Client: The site I'm looking at has a proline in a loop beside a helix. It belongs to an RRM domain-containing protein, with this sequence: MRSSAEVRLLVRNIAKGVSSTEIAELFAPFGCDPERIALPRDRRTRRRKGIAYVIVANGRLAAAAIEALQHAVLAEKTVTVEIADERPPKPPRGRRFSAPR

The starting minibinder, which carries every swap, is: SYYRRSRYGNVTIRRFRVRDANGRELPLFLVIRVPEGRPRRAFLVLDGDYYPASPEQFERLRAALDRSDEELARRAVRILRELTGEDFRLVPAQ

Folding the sequences together gives this model.
Amino acid sequence: MRSSAEVRLLVRNIAKGVSSTEIAELFAPFGCDPERIALPRDRRTRRRKGIAYVIVANGRLAAAAIEALQHAVLAEKTVTVEIADERPPKPPRGRRFSAPR
Amino acid sequence: SYYRRSRYGNVTIRRFRVRDANGRELPLFLVIRVPEGRPRRAFLVLDGDYYPASPEQFERLRAALDRSDEELARRAVRILRELTGEDFRLVPAQ
């Protein structure tokens, strides 16, 4: 049995210039933790991958965010919102950042 | 305050403060969706509770969208009372 207080959301099709602050504002109604928004980047090109990870407090808020924000337009691009896989994609082998979060 | 529409092209988000019957202040979020080719919808989110507005409630909010933040807030709180059955009051902005 799993106790899942927090839920990780994957947001796709994020425009290059979108800040974590803008994502936090969009997800604020759903209890987003603004300090735990991730905007991963491609290690080769050093460019953002066009996705974001957002943590919300529970499954009910996650379902609400998915329903309310599905196909929202942010910076002229239409995003999608889904429950993330249990693990984020791994970074390429041979490198790690020392600071989690 | 008014969110910038160009960044949230089909979503408007407003935040209000409300007080419940016990005097506790809670954030009330109003999320309004205007997707292309689909009906406009509104959602109220109160302290982790999610309340979709009925079509009639949405129309009352829609009528206030171009008026003032105060009028929109008053309508949102009335709709919150209808949806929850509880007596919430708007906490005025400074």

Consultant: Bear in mind that the structures and binding effects, however believable, are computed rather than measured. Each step is compared with the incumbent, the best design so far.

Client: Does Y8I+R33K bind less or more avidly than the start?

Consultant: About equally, by prediction, so the start stays. In the binder's first strand, I8 lies against target E25 and L26 but gives up the tyrosine's hydrogen bonds to E22 and E25. In the third strand, K33 keeps the arginine's bonds to the target backbone at A68 and Q70.

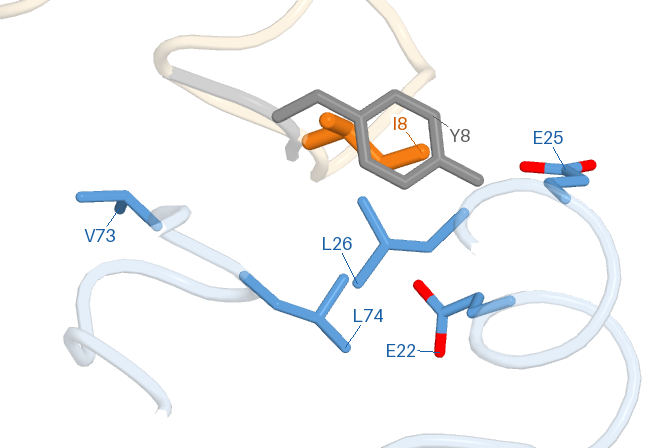
Y8I near target E22, E25 and L26, with the old side chain gray, the new one orange and target residues blue. In every panel, a dashed line is a polar contact in that particular model; the text goes by what most predictions agree on, which may be fewer bonds.

Client: If I introduce F29K, does binding go down?

Consultant: Yes, predicted binding drops sharply. Binder F29, in the third strand, rests on target A28 and that proline, P29. With lysine no reliable pose emerges, probably because a charged chain suits this nonpolar patch poorly.

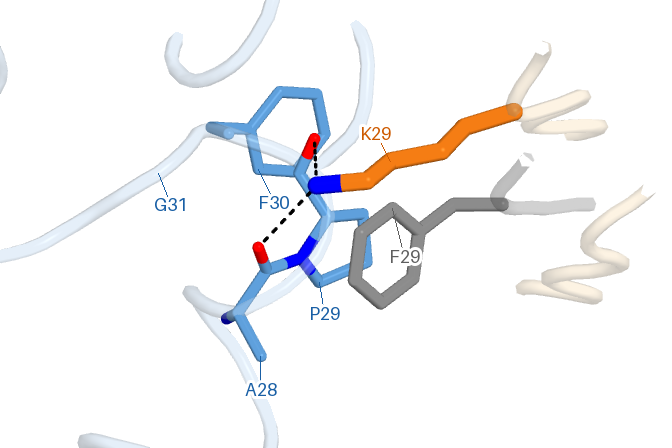
F29K beside target A28 and P29.

Client: Is R33F a gain-of-affinity swap?

Consultant: No, it reduces predicted affinity. The ring touches target A68 and A72 but cannot donate the arginine's hydrogen bonds to the backbone, which likely matter more.

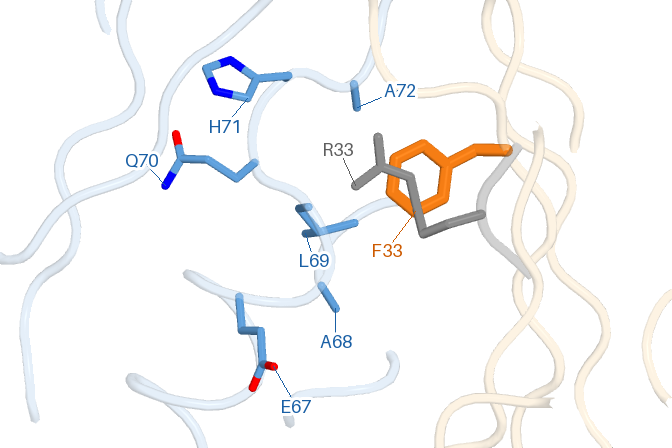
R33F beside target A68, Q70 and A72.

Client: Is F29L+D49L tighter or looser than the incumbent?

Consultant: Far looser in the model, with no dependable pose. The ring over target P29 goes, as does the salt bridge from D49, in the binder's fifth strand, to target R60. Either loss could be responsible.

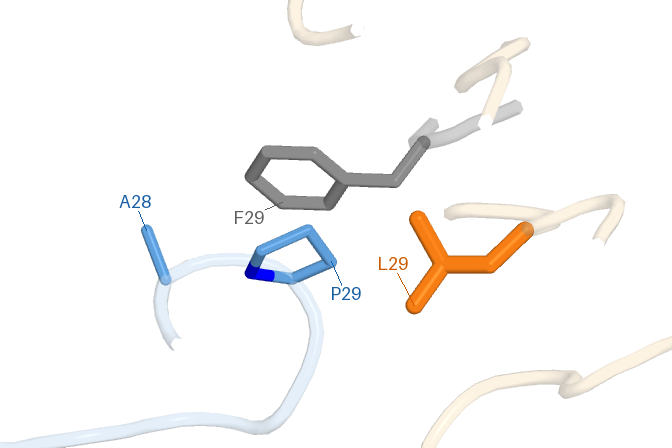
F29L beside target A28 and P29.

Client: Should I expect F29V to leave binding intact, or change it?

Consultant: Expect a large change for the worse, again without a trustworthy pose. Valine is nonpolar but short, so covering target A28 and P29 seems to take more than hydrophobicity.

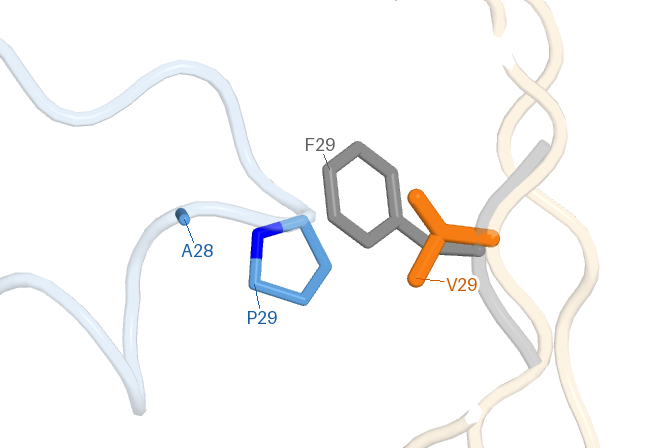
F29V next to target A28 and P29.

Client: Classify Y8I+F29W for affinity: enhancing, neutral or detrimental?

Consultant: Predicted to be enhancing, and it becomes the incumbent. W29 covers target A28 and P29 with a broader ring, while I8 trades hydrogen bonds for packing against target E25 and L26. Binder V11 also shifts from target A72 to L69. Aromatic rings stack well on proline, making tryptophan a plausible cause, but neither swap is isolated.

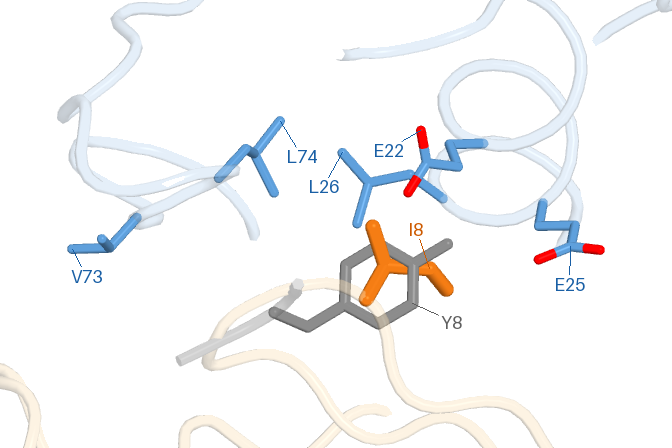
Y8I among target E22, E25, L26 and L74.

Client: Does D49E+Y50R bind less or more avidly?

Consultant: Much less avidly, the prediction says. In the binder's fifth strand, E49 keeps the charge but loses the bridge to target R60. R50 bridges to target E67 and still touches A64, but leaves A63, where the tyrosine lay. A new charge pair apparently cannot make up for the losses.

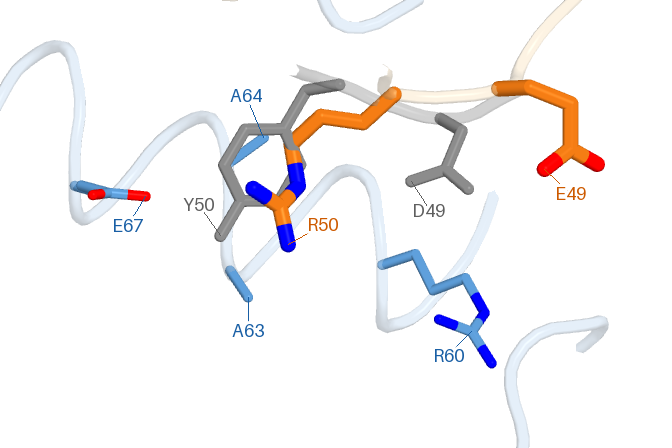
D49E+Y50R facing target R60, A63, A64 and E67.

Client: With I8L+N10F, does binding go down?

Consultant: Yes, computed binding drops. L8 keeps target L26 but loses E25. Binder N10, in the loop after the first strand, hydrogen-bonds to the backbone of target V73, whereas F10 merely leans on that residue. Both swaps shed contacts, so both may contribute.

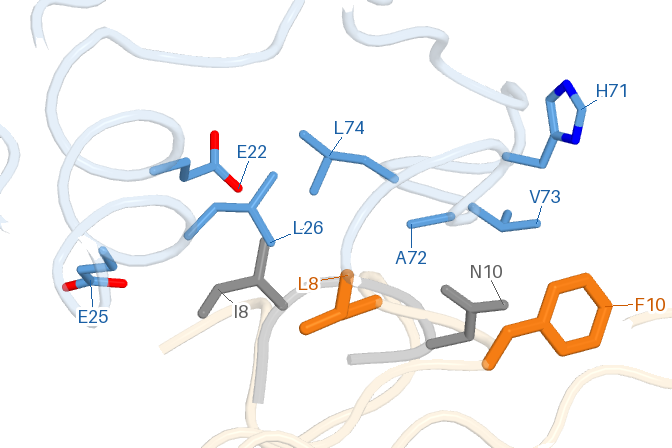
I8L+N10F near target E25, L26 and V73.

Client: Is R33K alone a gain-of-affinity swap?

Consultant: No, predicted affinity is about unchanged, and the incumbent stays. The arginine bonds to the target backbone at A68, Q70 and H71, the lysine at E67 and Q70. Another positive donor seems adequate in this design.

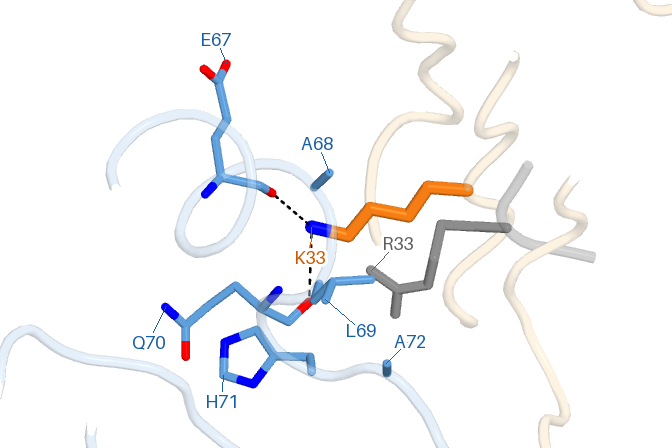
R33K beside target E67, A68, Q70 and H71.

Client: Is I13V+R33Q tighter or looser?

Consultant: Looser, as modelled. In the binder's second strand, V13 keeps target P29 but no longer reaches L26. Q33 bonds to the backbone of target A68 and Q70, but loses H71, the contact with A72 and the positive charge.

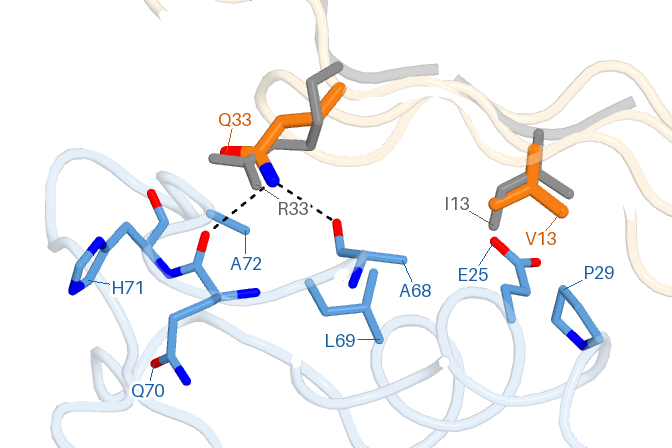
I13V+R33Q with target P29, A68, Q70 and H71.

Client: Should S6I+I13V leave binding intact?

Consultant: Essentially intact, by prediction, so neither is kept. I6, in the first strand, settles against target E25, which serine only grazed, while binder I8 loses that contact. Here V13 reaches both target L26 and P29, hinting that R33Q was the costlier swap in the previous step.

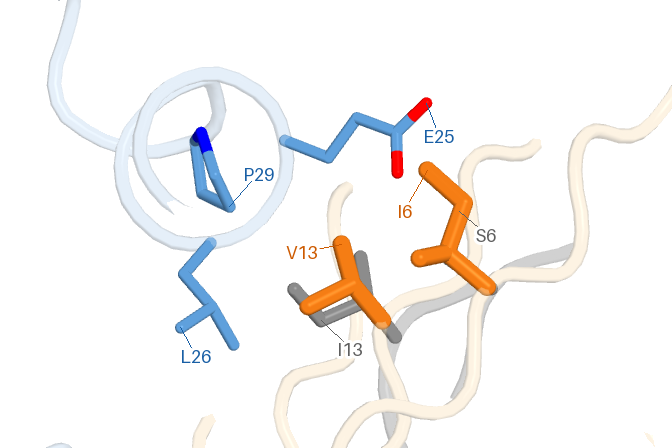
S6I+I13V near target E25, L26 and P29.

Client: How would you classify N10F+V11F?

Consultant: Strongly detrimental in the model. F10 has no lasting contact with the target, so the bonds to its V73 vanish. F11, in the second strand, keeps target L26 but exchanges L69 for A72. Two bulky rings may crowd this edge.

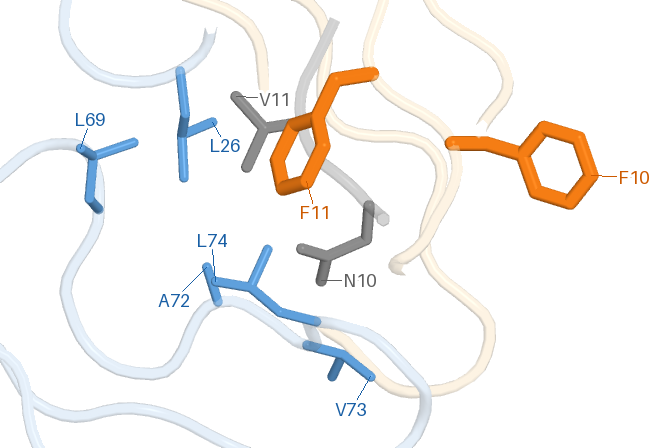
N10F+V11F near target L26, L69, A72 and V73.

Client: Does V31E+Y50R bind less or more avidly?

Consultant: Far less avidly, by prediction, and no convincing pose appears. Binder V31, in the third strand, touches target P29, an awkward neighbor for a carboxylate. The tyrosine over target A63 and A64 also goes, so the causes cannot be separated.

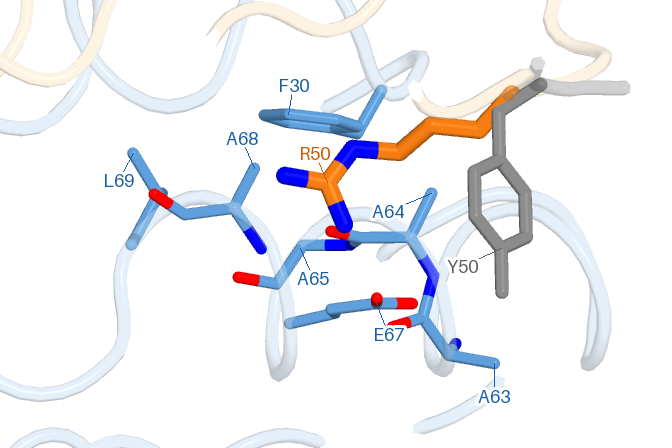
Y50R, laid onto the earlier design's pose, near target A63, A64 and E67.

Client: If I introduce R4Y, does binding go down?

Consultant: No, predicted binding goes up, and this becomes the incumbent. Either residue at this first-strand position only brushes target E25. Elsewhere binder Y50 picks up target R60, but the contacts don't really explain the gain.

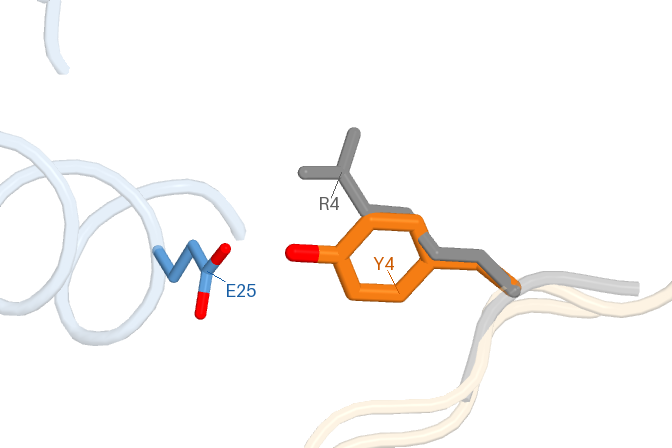
R4Y near target E25.

Client: Is R33E a gain-of-affinity swap?

Consultant: No, it greatly reduces predicted affinity. Glutamate hardly reaches target A68 and A72 and loses the backbone bonds, while binder N10 lets go of target V73. Carbonyl oxygens at the end of a helix would likely repel an acid.

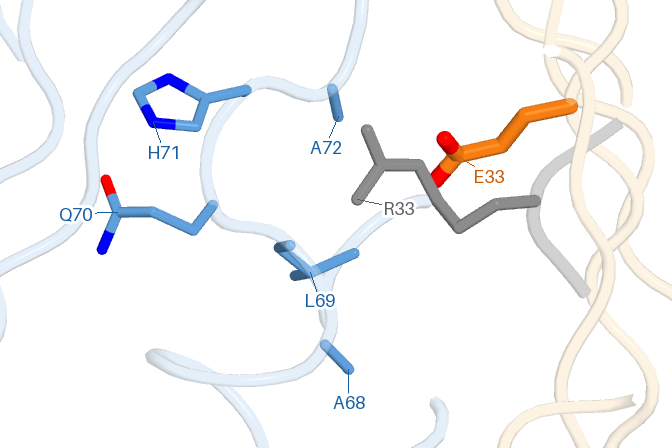
R33E beside target A68, Q70, H71 and A72.

Client: Against this incumbent, is R33K tighter or looser?

Consultant: Looser, the model says. Lysine bonds to the backbone of target A68 and Q70 but misses H71 and A72. Arginine's wider tip probably spans more carbonyls, though the earlier tie shows that its advantage depends on context.

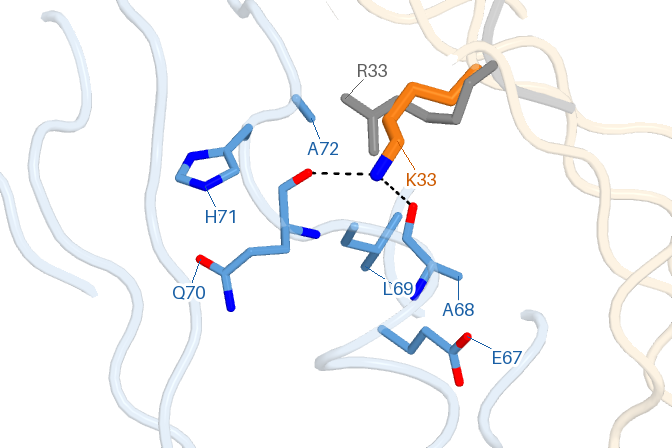
R33K near target A68, Q70, H71 and A72.

Client: Should I expect V91I to change binding?

Consultant: Expect it to stay intact, and the incumbent stands. Neither residue in this loop near the binder's C-terminus makes steady contact with the target.

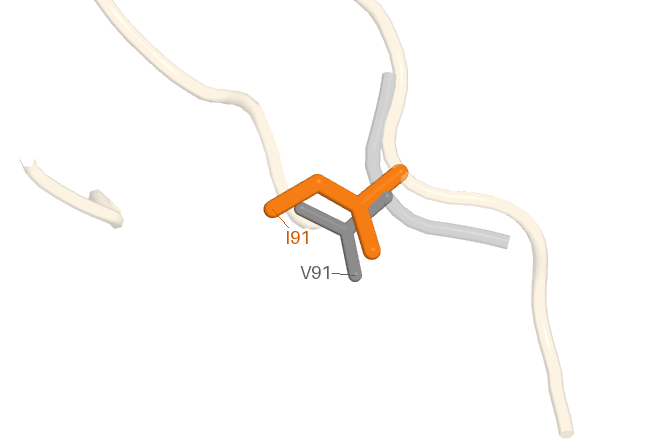
V91I, with no target residue close enough to draw.

Client: Is N10M+W29N enhancing, neutral or detrimental?

Consultant: Predicted to be severely detrimental, with no credible pose. Methionine lacks the amide suited to the backbone of target V73, and asparagine removes the ring over target P29. Either could suffice.

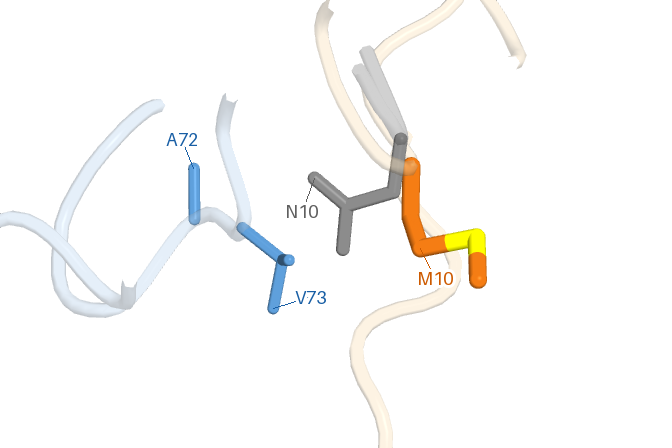
N10M beside target A72 and V73.

Client: Does F43E bind less or more avidly?

Consultant: Much less avidly, as computed. Binder F43, in the fourth strand, lies across target E67 and A68. Glutamate keeps only A68, and binder Y50 slips off target R60 and A63. Lost ring surface and repulsion from target E67 are plausible reasons.

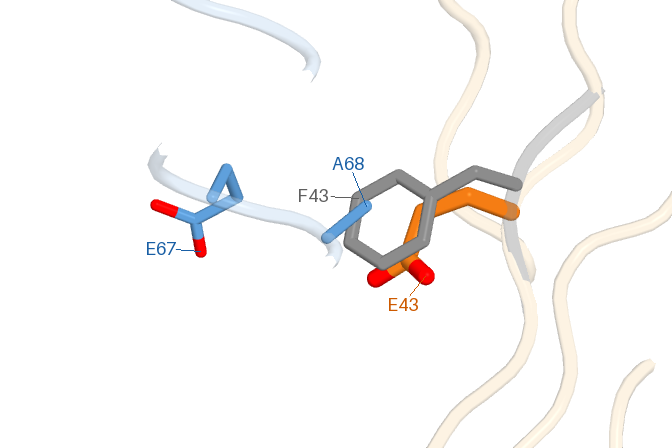
F43E facing target E67 and A68.

Client: Which design comes out best?

Consultant: The one carrying R4Y+Y8I+F29W, predicted to bind far better than the start, with a confidently modelled interface: SYYYRSRIGNVTIRRFRVRDANGRELPLWLVIRVPEGRPRRAFLVLDGDYYPASPEQFERLRAALDRSDEELARRAVRILRELTGEDFRLVPAQ

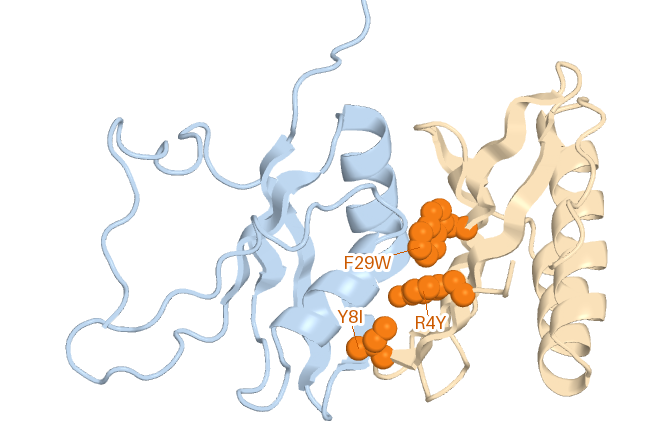
The final complex, target pale blue and binder pale orange, with side chains that differ from the start as orange spheres.

Client: What does this target want from a binder?

Consultant: The predictions favor a large aromatic at binder position 29 over target A28 and P29, with nonpolar residues at binder 8, 11, 13 and 31 covering target L26, P29 and L69. They favor arginine at binder 33 for the backbone of target A68, Q70 and H71, and a ring at binder 43 across target E67 and A68.

They also lean toward keeping binder N10 against target V73, D49 paired with target R60, and Y50 over target A63 and A64, though these are changed only alongside other swaps. Binder Y4 is favored for unclear reasons. They argue against small or charged residues at binder 29, acids at 33 or 43, and giving up backbone hydrogen bonds for nonpolar bulk.